# Editing a nanobody against an AraC family transcriptional regulator

The target is an AraC family transcriptional regulator from Bacillota, possibly a single domain of it.

Target sequence: MSFYHILEYIDSHSSEPLEVQELARLCHMSYSHFAKLFRENYGRSCKEYIKYIRLNKAQDLLVNSDLDIDYIAQETGFYDSSHFIRQYKSWRGITPKQERKFIVS

Starting nanobody, numbered sequentially rather than by an antibody scheme: QVQLQESGGGLVQAGGSLRLSCAVSGSVSSILVMGWYRQAPGKQREFVASIWSFGSTSYRDSVKGRFTISRDNAKNTVYLQMNSLKPEDTAVYYCNAITLRSSPTWRIQEYWGQGTQVTVSS

A model of the two together, with the target as the first chain:
């Protein structure tokens, strides 16, 4: 797979386990070379990029559905709800539950 | 669709400053990150700076301390303040946006402006 299709691949597989070492292998690169090239092209580590794609997809579900927080975490690729809630709060400053309360008003 | 319009390029002496603007128009949904890239003749397009929707910024090493990316959310505009310009900064500068479409067809999409020329004379 060409490196320049990596964002499209990440988008399509964001709900699944994504290891940066595996992405590097798919591009026929060493981990070090892939990590450097990714930062040079996108200004962020690949791991951070994946995290924020997942968080944005989760926010979209929070805003536009009544789905359980546990289901949203799983559907958007987080290991468990506790991890999801911490990452979301770190990103947004409020929890998923709090975000949903403000939207319903 | 999203459209990006750059402005603020031009000719400047080495050591000078320019401020680039990128106005976003059209159906803006969810912009994850906006950035500036540049391409000199005969070279590949290279990353310059980015700003995420939550305010975090990143820079190419060669421009750190000289360039500053910022955003005005009220105007849907991203700026690149370029100080201490060098002849090697000469390039066409492109605004870039990466968006995520809302469910159910979540899709990352990448948008590019048409570019603005920056020329730094020695």
């Amino acid at each position: 797979m060409s490196f320049y299709h990596i964002l499209e691949y990440i988008d399509s597989h964001s709900s699944e386990p994504l290891e940066v070492q595996e992405l590097a292998r798919l591009c026929h690169m060493s981990y070090s070379h892939f990590a450097k090239l990714f930062r040079e092209n996108y200004g962020r580590s690949c791991k951070e990029y994946i995290k924020y794609i997942r968080l944005n997809k989760a926010q979209d579900l929070l805003v536009n559905s009544d789905l359980d927080i546990d289901y949203i975490a799983q559907e958007t690729g987080f290991y468990d709800s506790s991890h999801f809630i911490r990452q979301y709060k770190s990103w947004r400053g409020i929890t998923p539950k709090q975000e949903r309360k403000f939207i319903v008003s | 669709q999203v459209q990006l319009q750059e402005s603020g390029g031009g000719l400047v002496q080495a050591g000078g400053s320019l401020r680039l603007s990128c106005a976003v128009s059209g159906s803006v949904s969810s912009i994850l990150v906006m950035g500036w890239y540049r391409q000199a003749p005969g070279k590949q397009r290279e990353f310059v700076a980015s700003i995420w929707s939550f305010g975090s910024t990143s820079y190419r090493d060669s421009v750190k301390g000289r360039f500053t990316i910022s955003r005005d959310n009220a105007k849907n505009t991203v700026y690149l303040q370029m100080n201490s310009l060098k002849p090697e900064d000469t390039a066409v500068y492109y605004c870039n946006a990466i968006t995520l479409r809302s469910s159910p067809t979540w899709r990352i999409q990448e948008y590019w402006g048409q570019g603005t020329q920056v020329t730094v004379s020695s």

All structures and outcomes here are a model's predictions, plausible but untested by experiment.

1. The first candidate carries S56W in CDR2 and is predicted to bind more weakly than the starting nanobody. The original serine hydrogen-bonds to target R44. Tryptophan removes that hydroxyl and needs much more room, either of which could matter, but the model cannot place this candidate reliably. The starting sequence remains the working design.

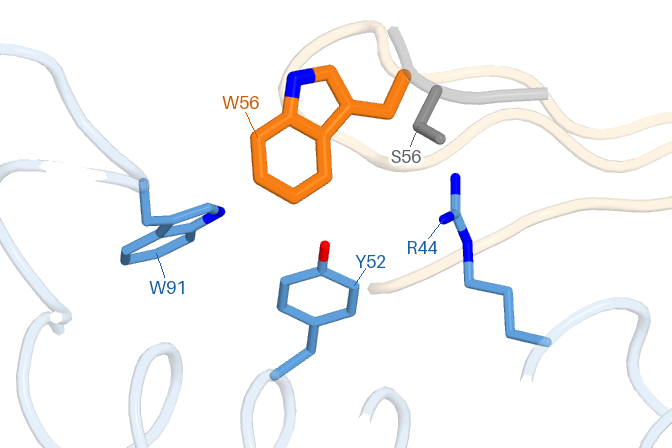
S56W beside target R44, Y52 and W91, with the old side chain in gray, the new one in orange and target residues in blue. Throughout, dashed lines are the polar contacts of just the one model drawn; the text goes by what most predictions agree on, which may be fewer bonds.

2. L32I, in CDR1, is predicted to be neutral. Both side chains rest against target N56, as seems reasonable for two hydrophobic residues of equal size. Binder F47 gains contact with target Y42, while binder F54 trades target Y52 for R92. These shifts bring no net advantage, and the edit is not kept.

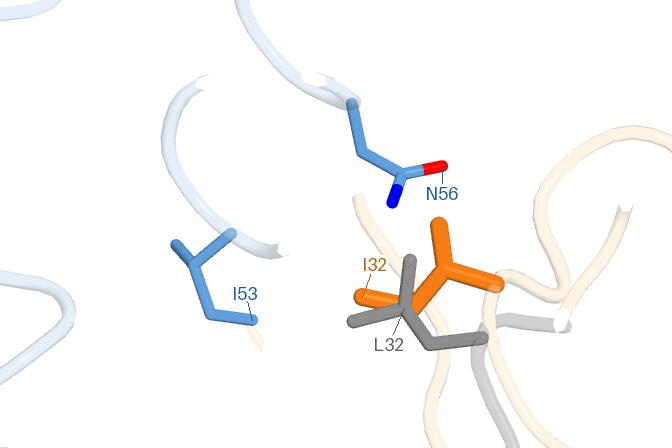
L32I with target I53 and N56.

3. Pairing S30A in CDR1 with I98V in CDR3 makes predicted affinity fall sharply. Binder S30 has no consistent partner on the target, and I98 only grazes target L7 and Y49, so direct contacts do not explain the loss. No dependable binding arrangement emerges, and both edits are dropped.

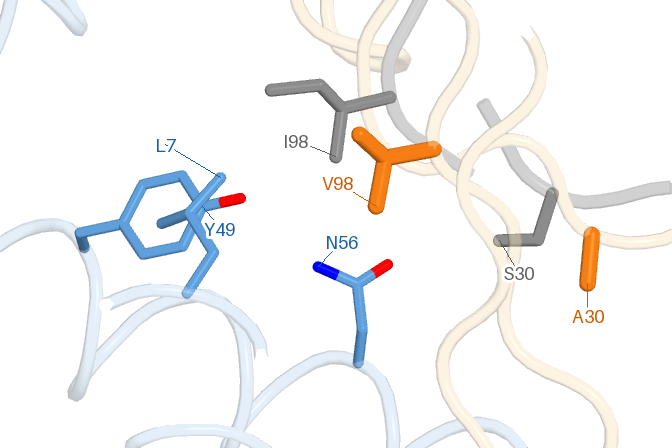
S30A and I98V with target L7, Y49 and N56.

4. With T57V in CDR2 and S103L in CDR3, the candidate is expected to be a weaker binder. In the working design, the T57 backbone hydrogen-bonds to target R44, and S103 bonds to target D60 through both backbone and side chain. Leucine has no hydroxyl to offer that carboxylate, which is one possible cause. The new geometry is uncertain, however, and the two edits cannot be judged separately. Neither is retained.

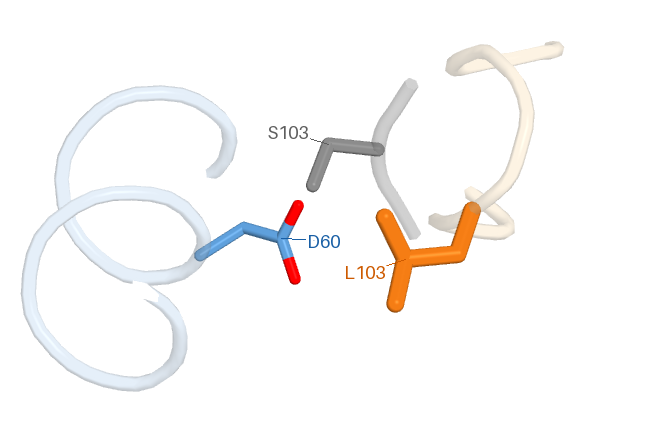
S103L beside target D60.

5. The CDR3 edit I98P is predicted to be strongly deleterious. The isoleucine makes only glancing contact with target L7 and Y49, and the proline version yields no trustworthy complex. Proline restricts the backbone and lacks an amide hydrogen, so it may distort the base of the loop. The working design keeps I98.

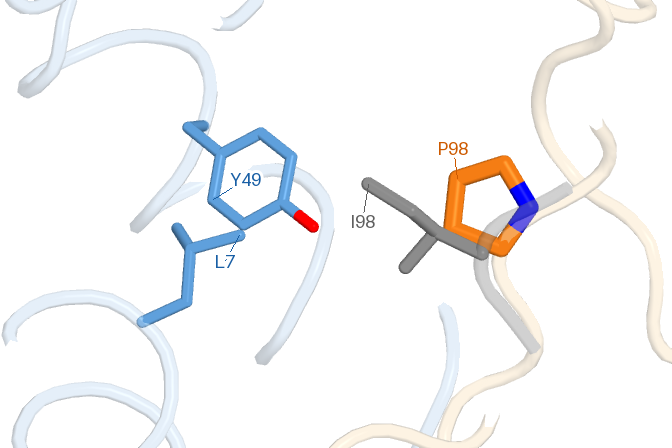
I98P with target L7 and Y49.

6. This candidate combines S56Y in CDR2 with S103K in CDR3, and predicted binding is much weaker. The two serines hydrogen-bond to target R44 and D60, respectively. Lysine might seem a natural partner for aspartate, but the model settles on no arrangement that would show such a pair. Both candidates with an aromatic ring at binder position 56 have lost ground, hinting at limited room there, though the lysine may share the blame. The pair is discarded.

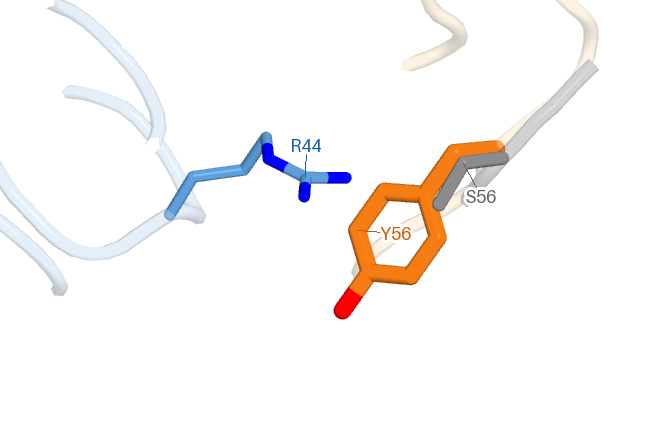
S56Y beside target R44.

7. Two neighbouring CDR2 edits, T57L and S58L, lower predicted affinity greatly. Binder T57 uses its backbone to bond to target R44, while S58 lies against target G43 and hydrogen-bonds to its backbone. Glycine allows a close approach, and two leucines may be too bulky for this polar stretch. Without a reliable structure of the candidate, that remains an inference. Neither edit goes forward.

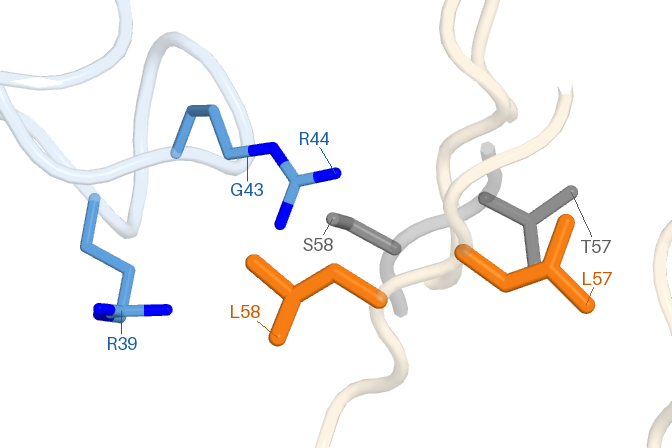
T57L and S58L with target R39, G43 and R44.

8. F54I in CDR2 together with L100F in CDR3 is predicted to be deleterious. Binder F54 normally sits against the aromatic target residues Y52 and W91, and L100 against target N56 and K57. Losing a ring at one site or crowding the other could be responsible, but the candidate's placement is too uncertain to tell. The working design is unchanged.

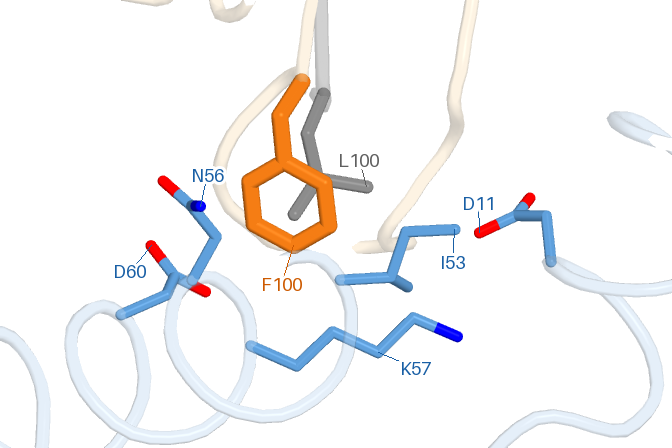
L100F with target D11, I53, N56, K57 and D60.

9. When I98V is made alone in CDR3, predicted binding is weaker. Valine is just one carbon smaller than a residue that scarcely reaches target L7 and Y49, yet the complex is no longer well defined. With the proline result, this suggests that I98 helps support the loop. The loss is smaller than in candidate 3, so S30A probably added to the cost there. Isoleucine stays.

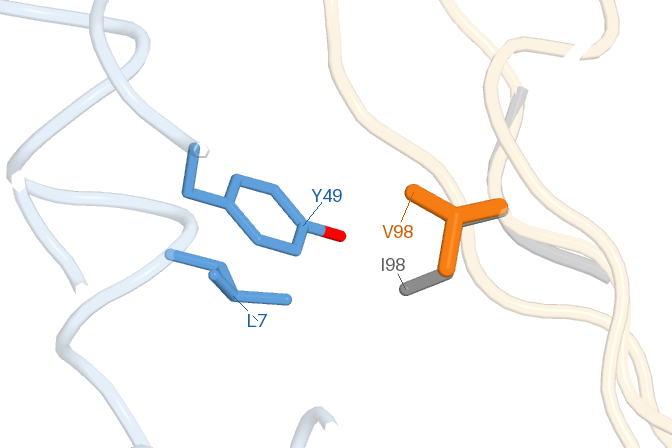
I98V with target L7 and Y49.

10. The CDR2 edit W52L is predicted to be strongly beneficial. Tryptophan touches target R44, Y49 and Y52, whereas leucine keeps R44 and Y52 and gives up Y49. Around it, the backbone of binder L32 gains a hydrogen bond to target Y52, binder S50 gains one to target R44, and framework F47 meets target Y42. Binder F54 loses its contact with target Y52, and binder S56 its bond to target R44. The smaller side chain plausibly lets the surrounding loops seat better, even though it touches less of the target itself. This candidate becomes the working design.

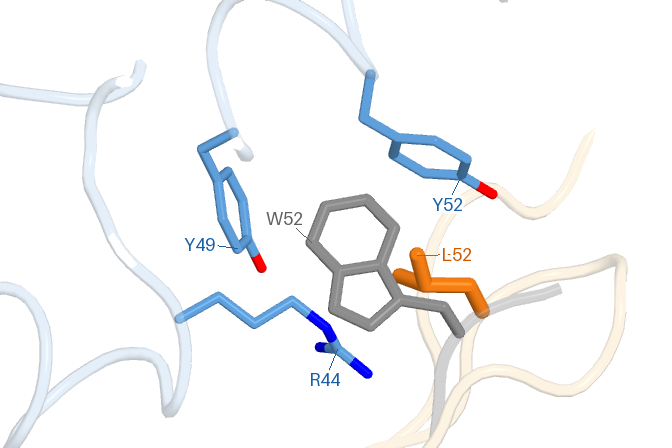
W52L with target R44, Y49 and Y52.

11. Adding S50R and T57N, both in CDR2, gives what is expected to be a far weaker binder. In the working design, S50 hydrogen-bonds to target R44, which T57 now only brushes. Arginine at position 50 would bring bulk and positive charge close to another arginine. Repulsion is a reasonable guess, but the candidate has no convincing bound structure and T57N may contribute. Both edits are rejected.

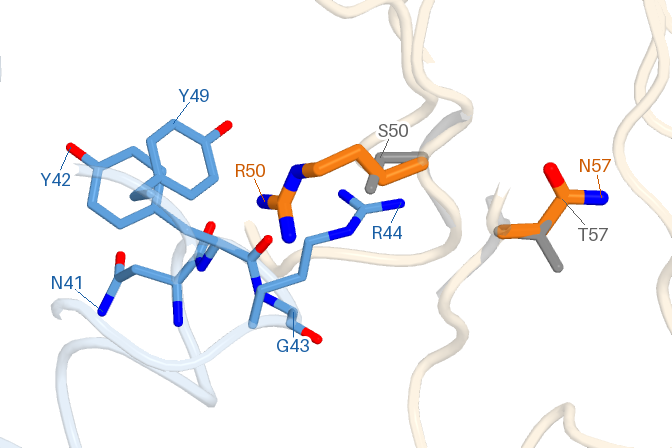
S50R and T57N, laid onto the earlier design's pose, with target N41, Y42, G43, R44 and Y49.

12. S58A, in CDR2, leaves predicted affinity about the same. Alanine loses the hydrogen bond to the backbone of target G43 but still nestles against G43 and R44. Small size may therefore matter more than the hydroxyl, which would also fit the leucine pair in candidate 7. The working design retains serine.

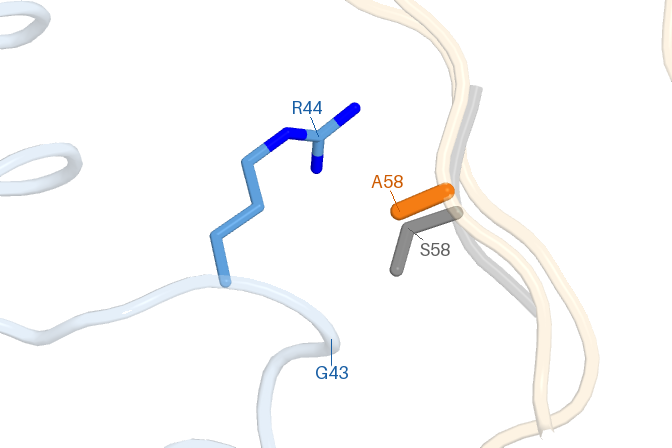
S58A beside target G43 and R44.

13. With S103R in CDR3, predicted affinity rises. The serine's hydrogen bonds to target D60 give way to contact between the arginine and target L61. Elsewhere, binder S56 regains its bond to target R44, binder L32 leans on target Y52, and binder L100 shifts from target N56 to D60. Arginine's long chain can cover a hydrophobic residue while its charge may suit the acidic surroundings. Leucine and lysine were tried here only alongside other edits and before W52L, so they offer no clean comparison. S103R joins the working design.

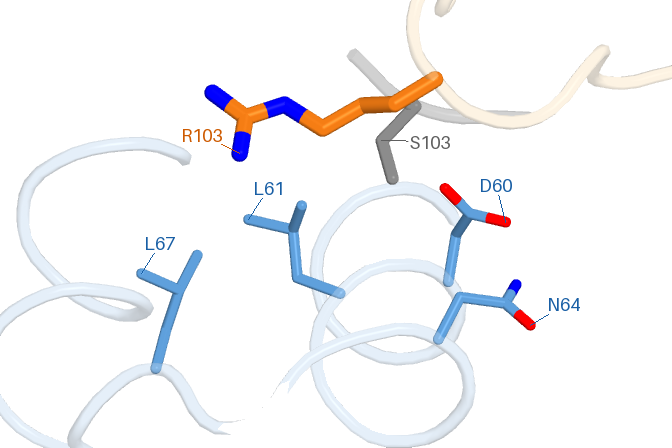
S103R with target D60, L61, N64 and L67.

14. L52N, in CDR2, is predicted to be highly deleterious. Asparagine still touches target R44 but loses target Y52. Binder F54 moves from target R92 to Y52 and L55, and binder W106 gains packing against target D60, while binder F47 and S58 lose their packing against target Y42 and R44, respectively. Asparagine is close to leucine in size but polar, so the benefit of W52L probably depends on staying hydrophobic as well as getting smaller. Leucine is kept.

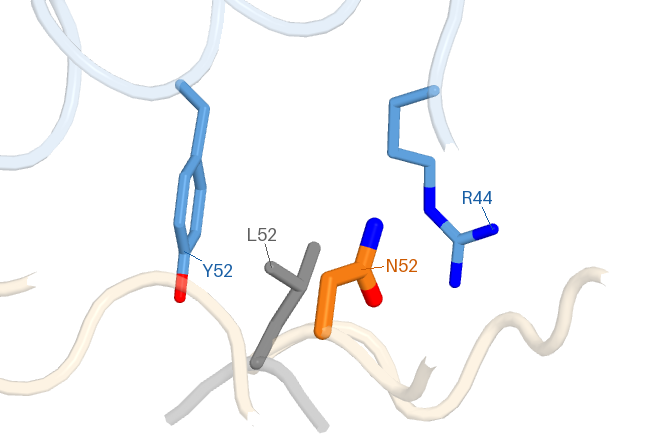
L52N with target R44 and Y52.

15. T57W in CDR2 and S102Y in CDR3 are together predicted to be neutral. Tryptophan, like threonine, hardly reaches target R44. Tyrosine rests on target D60, replacing the serine's hydrogen bonds to D60 and N64. In CDR1, binder S30, L32 and V33 gain contacts with target N56, I53 and Y49, respectively. Against that, the L32 backbone bond to target Y52 disappears, as does the packing of binder S58 on target G43 and of binder L100 on target D60. Gains and losses appear to cancel, and the pair is not adopted.

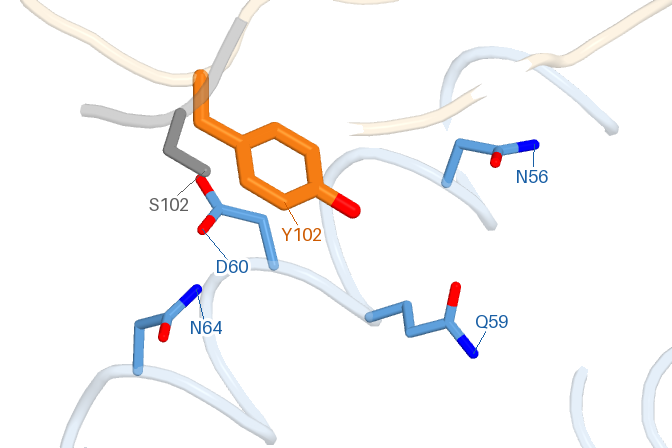
S102Y with target N56, Q59, D60 and N64.

16. The candidate with L32I and V33E, adjacent in CDR1, is expected to be a stronger binder. Isoleucine preserves the backbone bond to target Y52 and the contacts with Y52 and N56. Where valine touched target Y52, glutamate lies against target Y49 and hydrogen-bonds to it, a natural pairing of carboxylate and phenolic hydroxyl. Binder L100 returns from target D60 to N56, and binder E110 meets target L7. V33E is the likelier source of the gain because L32I alone was neutral, although that comparison used the starting sequence. Both edits enter the working design.

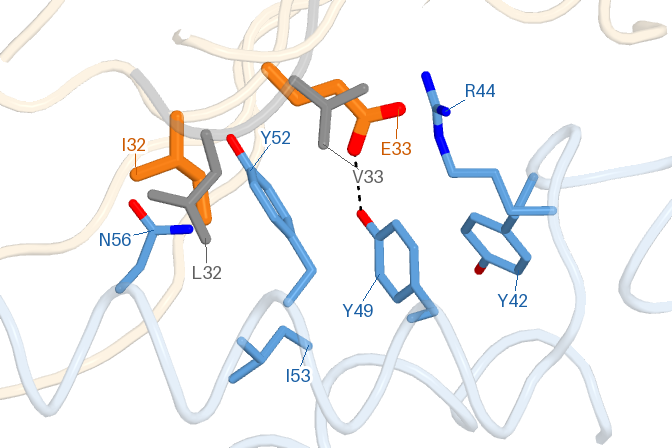
L32I and V33E with target Y42, R44, Y49, Y52, I53 and N56.

17. When R103A and W106Y are introduced in CDR3, predicted affinity falls. In the current working design, R103 touches target L61 and also forms a salt bridge with target E75, whereas alanine offers only a backbone bond to target D60. Tyrosine keeps the tryptophan's contacts with target K57 and L61, but loses target T76 and the hydrogen bond to D60. Binder I108 also parts from target L7. The reach of the larger side chains seems useful, though the loss cannot be assigned to either edit alone. Both are set aside.

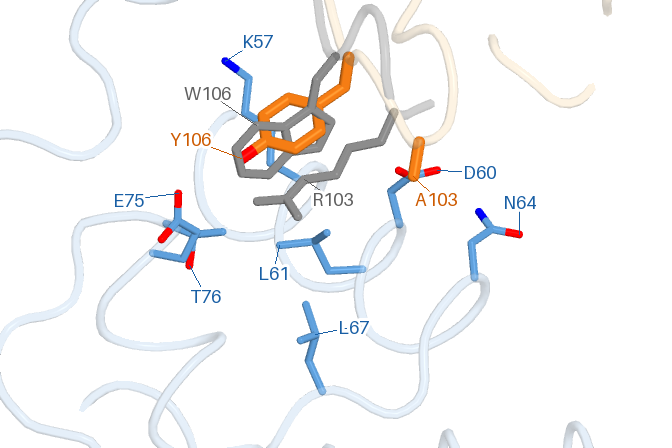
R103A and W106Y with target K57, D60, L61, E75 and T76.

18. I51V, in CDR2, makes no appreciable difference to predicted binding. Isoleucine has no stable contact with the target, and valine only skims target R44, consistent with a position that contributes little directly. Binder I108 and E110 lose contact with target L7 at no evident cost. The edit is left out.

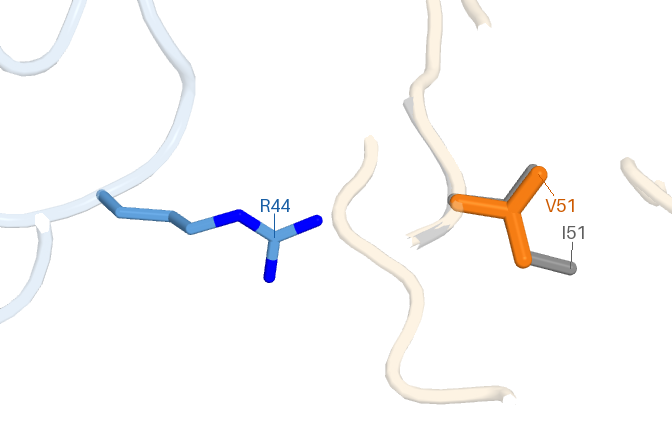
I51V beside target R44.

The best design overall is candidate 16, which carries L32I, V33E, W52L and S103R. Its predicted binding is much stronger than that of the starting nanobody, and its interface is modelled with confidence.

Final sequence: QVQLQESGGGLVQAGGSLRLSCAVSGSVSSIIEMGWYRQAPGKQREFVASILSFGSTSYRDSVKGRFTISRDNAKNTVYLQMNSLKPEDTAVYYCNAITLRSRPTWRIQEYWGQGTQVTVSS

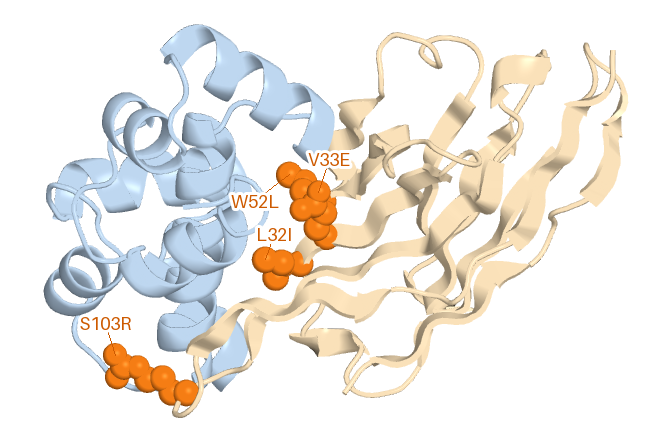
The whole final complex, with the target in pale blue, the binder in pale orange and the side chains that differ from the start as orange spheres.

Around target G43 and R44, the predictions favor small binder side chains. Serines at 50, 56 and 58 supply hydrogen bonds, with alanine tolerated at 58, while framework Y37 and F47 hold the adjoining target stretch from N41 to G43. Against target R44 and Y52, binder position 52 does best with a medium-sized hydrophobic residue, leucine far outperforming both tryptophan and asparagine. Target Y49 appears to welcome a hydrogen-bond acceptor such as glutamate at binder position 33. Leucine or isoleucine serves at binder position 32, and binder F54 covers target W91 and R92.

In CDR3, the predictions favor R103 and W106 together, which cover target L61 and offer polar partners to target E75 and D60. Binder L100 rests on target N56 and K57, and binder R107 and I108 engage target D11. The changes to avoid are valine or proline at binder position 98, despite its slight contact, and a large ring at 56. On the less certain evidence of paired edits, the predictions also discourage arginine at 50, leucines at 57 and 58, F54I with L100F, and shortening 103 and 106 together.